Engineer: This site mixes greasy side chains, charged residues and exposed backbone, and a binder has to make up for whatever water it displaces from each. The target is an ADF-H domain-containing protein from Tracheophyta, possibly a single domain of it, and the binder is an 82-residue minibinder.

Target sequence: APKARFVARRSESTSVQQLARPLAEYMGLPASQYSVLDAERIERVDESTFRCYVYRFRFFALEVCPVLLVRVDEEPNGCCIRLLSCKLEGSPLVEAQNDKFSASMVNRVFCNSSSEGSTLQQLTSDATIEVIQSLALSWLHL

Starting binder: RRERDRLREEEEEEEAEREAERDGDWETIRLGPNIQIEFDPGLNPKEKEIVIRQSRFFVRLVLALQFSRVKGFQRRFRRRLR

Predicted complex (target, then binder):
């Protein structure tokens, strides 16, 4: 079947001044796992799985809310976030598009000290994202 | 008919011209430093037109899928440390 693949590789880093606790210690806390997910609403489904209602966006007159099911696995100095499913919520027209694409994402979030003895920490997010569009789209066809 | 339909047609013509200048098994169009579209080699011009017309939607979806933003982490982390 004819397909188009939207591919993104995104890496972002920032420096964070360590205060009372090392950044890695916060990333290991249950609240830290929750705070690595940047969404409007987050529901815990099980120990490692979260349903995330991502910030809505508008496309023409349509309001679209991506709802992500993600798995968060702990790693030595961070975590790995993997997309399990992506479903769009909105009008029936928006929701009809759910059969017309598939999505995958892996986002590794980790921290390192800049140098020994420094209170400056580096927080990095490395994401690979892919969306495959099926060309049998109904609502954008016209 | 409407201005939107006319603009869409103009965009389709421009992309068709770019497509005609490309060669190879895969055709790739960059949408930014970190985002690109890869077309199956067998897509006809009408199918590519559909992809391009809808590309803004899928770019927005790709950006939403990153959702674990470093900038947002820093702000949340600092608030928690106070």
């Amino acid at each position: 079947a004819p397909k188009a693949r939207f591919v993104a590789r995104r890496s972002e880093s920032t420096s964070v001044q360590q205060l009372a606790r090392p950044l890695a210690e916060y990333m290991g806390l249950p609240a830290s796992q929750y705070s690595v997910l940047d969404a409007e609403r987050i529901e815990r489904v099980d120990e490692s799985t979260f349903r995330c209602y991502v910030y809505r966006f508008r496309f023409f007159a349509l309001e679209v809310c991506p709802v992500l099911l993600v798995r968060v696995d702990e790693e030595p100095n961070g975590c790995c976030i993997r997309l399990l499913s992506c479903k769009l919520e909105g009008s029936p027209l928006v929701e009809a598009q759910n059969d017309k694409f598939s999505a995958s994402m892996v986002n590794r979030v980790f921290c390192n000290s800049s140098s020994e003895g420094s209170t400056l920490q580096q927080l990095t997010s490395d994401a690979t994202i892919e969306v495959i569009q099926s060309l049998a789209l109904s609502w954008l066809h016209l | 008919r409407r201005e939107r339909d006319r603009l869409r047609e103009e965009e389709e013509e421009e992309e068709a011209e770019r497509e005609a200048e490309r060669d190879g098994d895969w055709e790739t169009i960059r949408l930014g430093p970190n985002i690109q579209i890869e077309f199956d080699p067998g897509l006809n011009p009408k199918e590519k037109e559909i992809v391009i017309r809808q590309s803004r939607f899928f770019v927005r979806l790709v950006l939403a899928l990153q959702f674990s933003r470093v900038k947002g982490f820093q702000r949340r982390f600092r608030r928690r440390l106070r």

How do they meet?

Analyst: Every structure and outcome here is a model's prediction, not an experimental finding. The binder's second strand pairs with the backbone of target R5 and V7, its second helix lies across the target's sheet, and a loop leads to a third helix near target Y26. Each step mutates the incumbent, the best design so far.

Engineer: What do L61H, L63I and L65I do in the second helix?

Analyst: They are predicted to impair binding. Position 61 leaves target P66, F101 and V131 for target F57, position 65 trades its contacts for target V54, and the pose shifts. Polar histidine may suit that greasy patch poorly, though the isoleucines could also contribute.

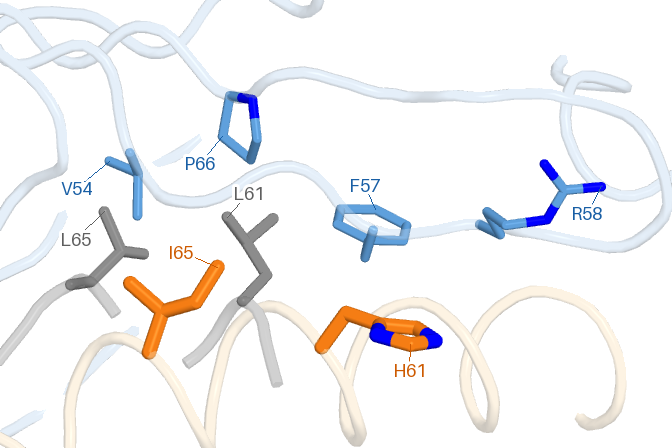
L65I and L61H near target V54, F57 and P66, with the old binder overlaid on the new pose, old side chains gray, new ones orange and target residues blue. In every panel, a dashed line is a polar contact in that particular model; the text goes by what most predictions agree on, which may be fewer bonds.

Engineer: And N34D with M37 replacing isoleucine, I37M?

Analyst: The pair comes out ahead in the prediction and becomes the incumbent. Loop position 34 keeps its backbone hydrogen bond to target R9, and strand position 37 still touches target F6. Binder Q54 and F58 newly reach target L137, but the local contacts don't explain the gain.

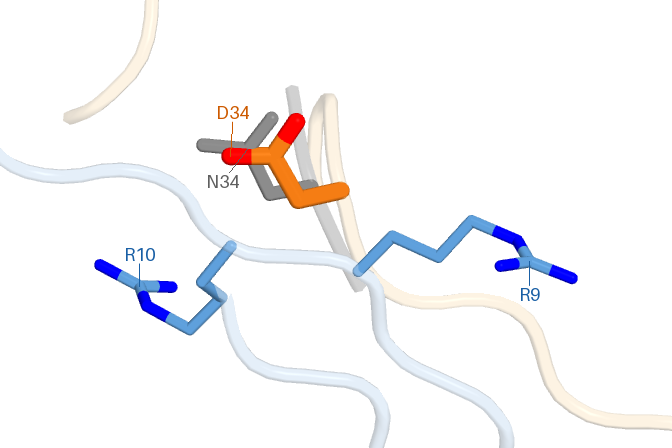
N34D beside target R9 and R10.

Engineer: What about R60M and R69N?

Analyst: Predicted binding is about unchanged, so the incumbent stays. Helix position 60 exchanges a hydrogen bond to target R58's backbone for contact with target F59, perhaps an even trade. Loop position 69 hardly engages either way.

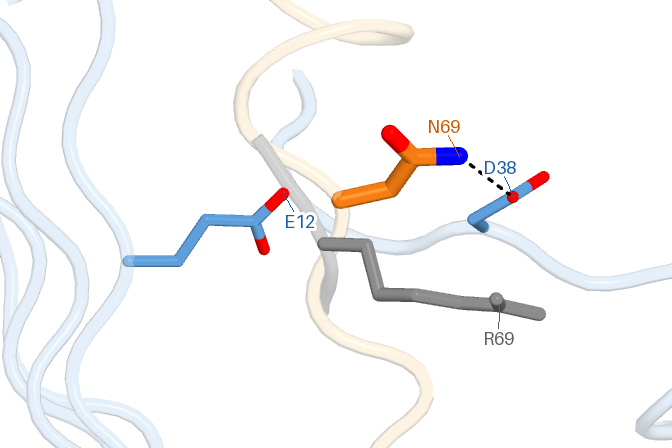
R69N near target E12 and D38.

Engineer: How do E47D, F58G and Q66L fare?

Analyst: They come out behind in the prediction. Glycine removes a ring that rested against target F6, F101 and V131, and may loosen the second helix. Position 47 also loses its salt bridge to target K3, and loop position 66 its hydrogen bonds, so no single cause is isolated.

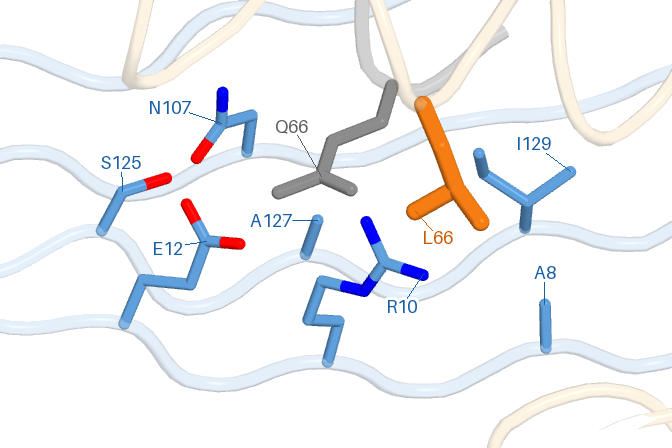
Q66L near target R10, N107 and I129.

Engineer: What happens with R8D and S68F?

Analyst: This step is predicted to improve binding, and both mutations are kept. The loop serine only grazed the surface, whereas phenylalanine settles against target V36, I81, V109 and S125. Covering that largely nonpolar patch is the likelier cause, since binder position 8 makes no steady contact.

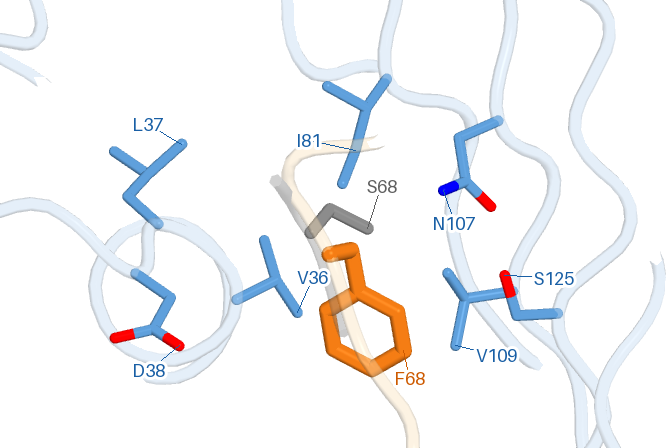
S68F among target V36, I81, V109 and S125.

Engineer: And Q66F, Q74I and L81F?

Analyst: They come out ahead in the prediction and join the incumbent. Binder F66 gives up hydrogen bonds to lie across target A8, R9, R10, A127 and I129. In the third helix, I74 adds target L123, and beyond it F81 reaches target Y26 and L29. Broader nonpolar burial plausibly helps, but the credit belongs to the group.

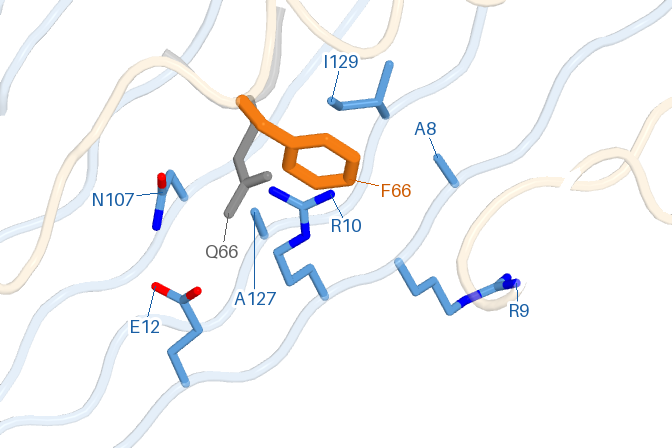
Q66F near target A8, R10, A127 and I129.

Engineer: What follows from V51A and R76F?

Analyst: They are predicted to impair binding sharply. In the second helix, position 51 moves from target K3 to target L135. In the third, position 76 meets target Y26 but loses its hydrogen bond to target S35's backbone, a possible anchor that a phenyl ring cannot supply.

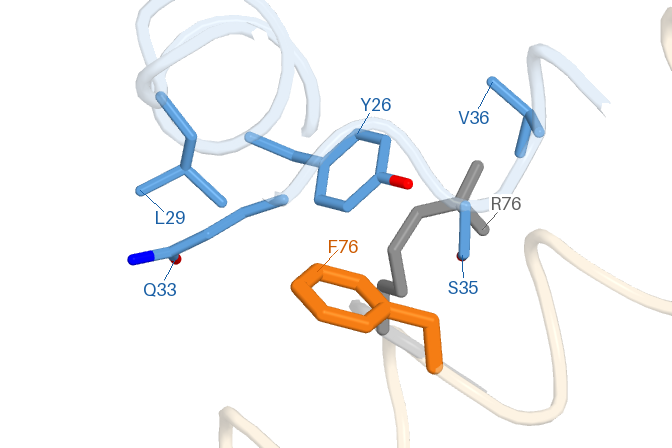
R76F near target Y26 and S35.

Engineer: How about R53K and F67M?

Analyst: The prediction is about level, and neither is kept. Methionine preserves the loop's contacts with target L37, L68 and M105, suggesting that this spot doesn't require a ring. Binder K53 mostly lets go of target L142.

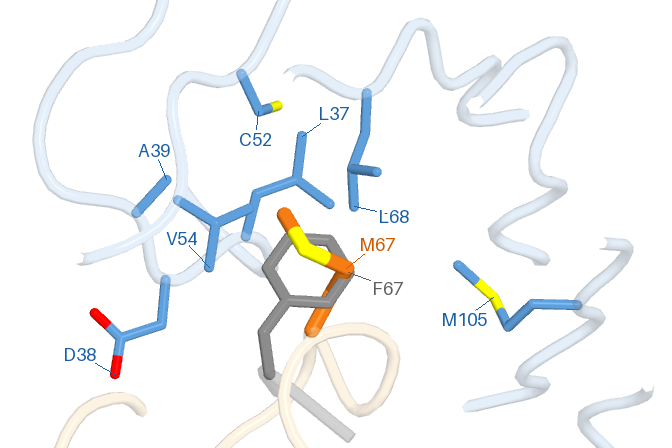
F67M among target L37, C52, L68 and M105.

Engineer: What of V59L, F73T and R76F?

Analyst: That design comes out far behind in the prediction, and its pose shifts. Binder F73 touched target Y26, M27, V36 and L123, while threonine retains only the last. Position 76 again loses its hydrogen bond, and position 59 has no steady contact, so a poorly seated third helix seems likely.

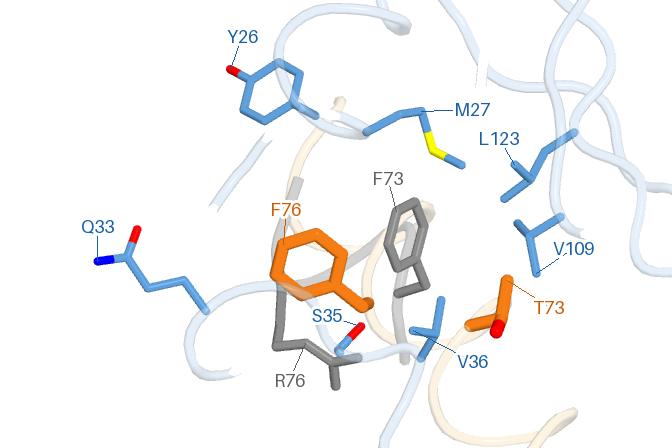
F73T and R76F near target Y26, S35, V36 and L123.

Engineer: And V62I with R69T?

Analyst: Predicted binding holds about steady, leaving the incumbent in place. Helix residue I62 adds target F6 and V131, and loop residue T69 hydrogen-bonds to target N107. Contacts with target P22 and E25 disappear elsewhere, possibly offsetting those additions.

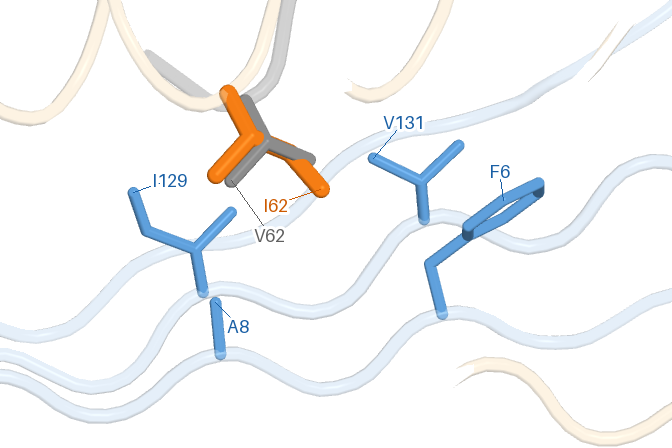
V62I near target F6, I129 and V131.

Engineer: What do L31G and F67K do?

Analyst: They are predicted to impair binding greatly. Lysine hydrogen-bonds to target D38's backbone but brings a charge against target V54, L68 and M105, where uncharged methionine was tolerated. Burying it is probably costly, though glycine also removes the first strand's contact with target F6.

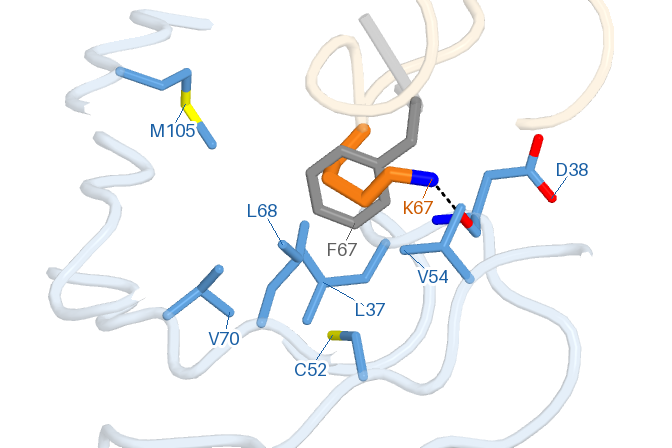
F67K among target D38, V54, L68 and M105.

Engineer: How do V62W and A64V turn out?

Analyst: They come out behind in the prediction. Tryptophan spreads from target I129 to neighbors including A8, R10 and M105, and valine meets target V54. The added bulk may displace the second helix, as binder R53 loses target L142. Binder D34's salt bridge to target R10 also goes.

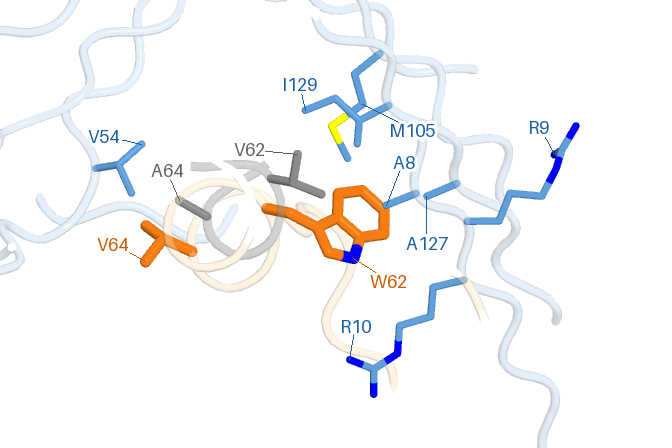
V62W and A64V near target R10, V54, M105 and I129.

Engineer: What about V62Q, L65Y and F77I?

Analyst: The prediction puts them far behind, with a shifted pose. In the third helix, F77 touched target V16, L19, P22, L23 and Y26, and isoleucine keeps only the tyrosine. Binder Y65 leaves target L68 and I129, while Q62 sets an amide against that same I129. Each could weaken nonpolar packing.

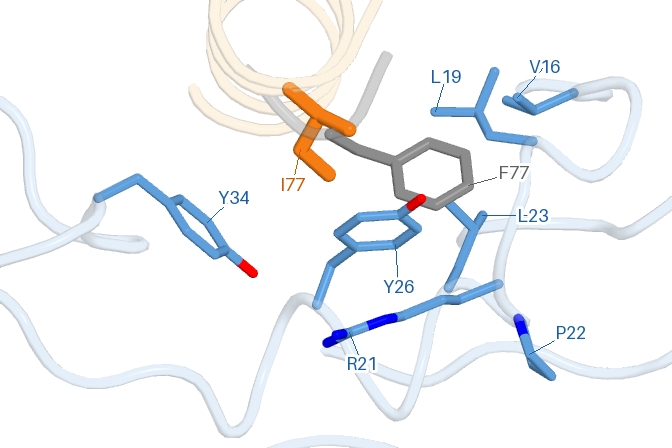
F77I near target V16, L19, L23 and Y26.

Engineer: And D34Q, A64G and F66M?

Analyst: This step is predicted to impair binding. Binder Q34 loses the salt bridge to target R10, and M66 no longer reaches target R9 or A127. Glycine may also destabilize the second helix, and these effects can't be separated.

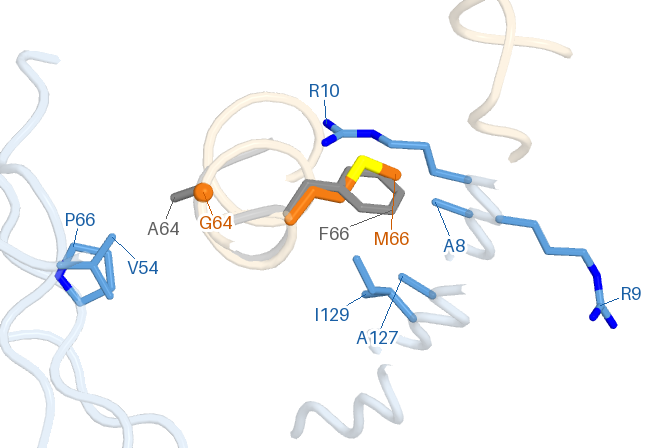
F66M and A64G near target R10, V54, A127 and I129.

Engineer: What happens with R56E, L65Y and F77Y?

Analyst: They come out far behind in the prediction. Binder Y77 keeps the ring's contacts and adds hydrogen bonds to target backbone, but Y65 again abandons target L68 and I129, and E56 slips from target F59. L65Y is a recurring suspect, although burying the hydroxyl at 77 may cost something too.

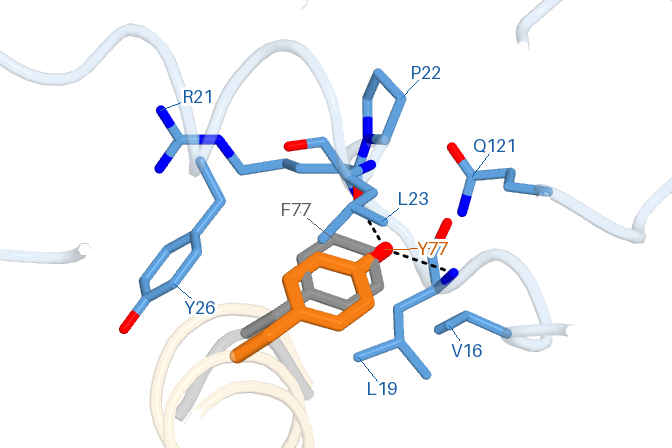
F77Y near target L19, R21, L23 and Y26.

Engineer: How about Q36N, E38M and F57H?

Analyst: They are predicted to impair binding severely. The second strand loses its backbone pairing with target V7 and R5, plus the salt bridge to the latter. Binder F57 had nestled among target F57, F59, V64, L88, L137 and W139, whereas histidine finds no lasting partner. Either loss could be decisive.

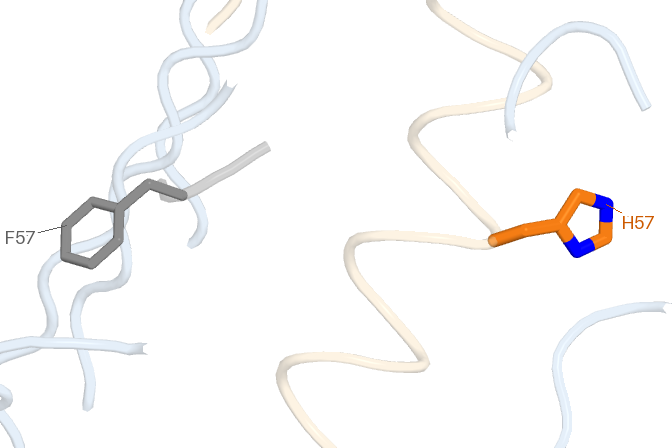
F57H, with the old binder overlaid on the new pose and no target residue close enough to draw.

Engineer: What of R60G and F77A?

Analyst: The pair comes out behind in the prediction. Alanine reaches only target Y26, probably leaving the nearby hydrophobic patch uncovered. Glycine also gives up the hydrogen bond to target R58's backbone, so both may contribute.

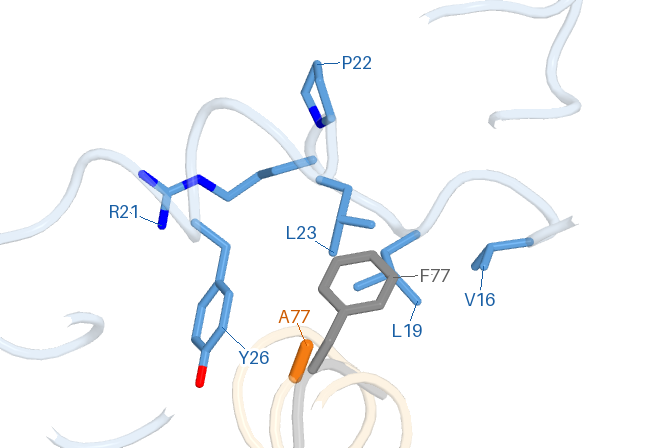
F77A near target V16, L19, L23 and Y26.

Engineer: And R53K, I74T and R82F?

Analyst: They are predicted to impair binding. Smaller, polar threonine only skims target V16 and L123, which isoleucine covered. That is the likeliest cause, since R53K appeared in a neutral step and the binder's terminal residue hardly meets the target in either form.

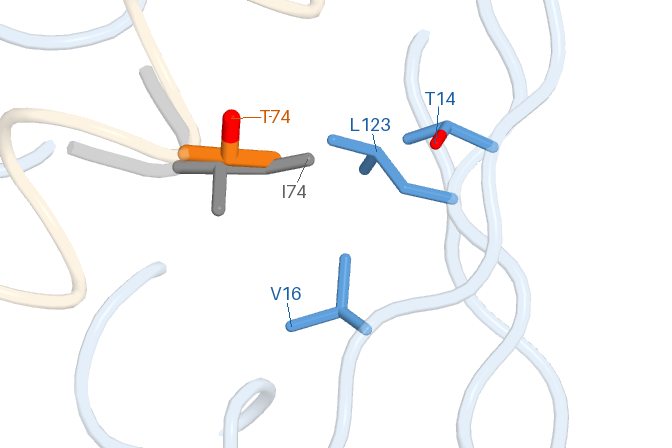
I74T near target T14, V16 and L123.

Engineer: Which design is best overall?

Analyst: The one carrying R8D, N34D, I37M, Q66F, S68F, Q74I and L81F. It comes out far ahead of the start in the prediction, with a confidently modelled interface.

Final binder: RRERDRLDEEEEEEEAEREAERDGDWETIRLGPDIQMEFDPGLNPKEKEIVIRQSRFFVRLVLALFFFRVKGFIRRFRRRFR

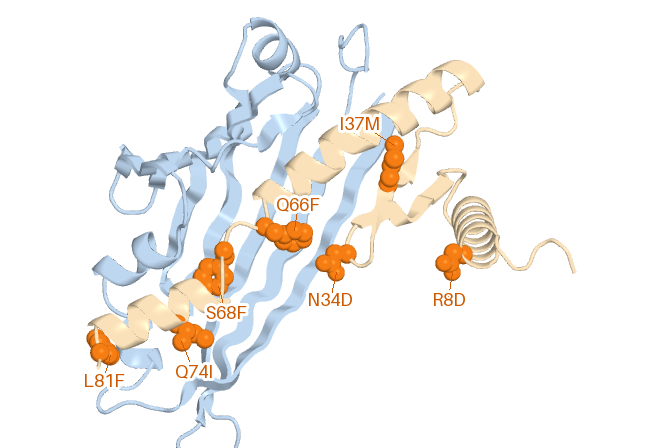
The final complex, with the target pale blue, the binder pale orange and side chains that differ from the start as orange spheres.

Engineer: So what does this target want from a binder?

Analyst: The predictions favor a paired strand followed by a long hydrophobic surface. On the binder, that means backbone pairing at 34, 36, 38 and 40, phenylalanine at 57 and 58, leucine at 61 and 65, and valine or isoleucine at 62. They favor phenylalanine at loop positions 66 and 68, with phenylalanine or methionine at 67, then phenylalanine at 73, 77 and 81 and isoleucine at 74. Binder D34, E38 and R76 supply polar links that appear worth keeping.

They disfavor designs that shrink the rings at 58, 73 or 77, put charge at 67, place histidine at 57 or 61, or introduce tryptophan at 62, tyrosine at 65 or phenylalanine at 76. Because the mutations came in groups, each of these preferences is an inference.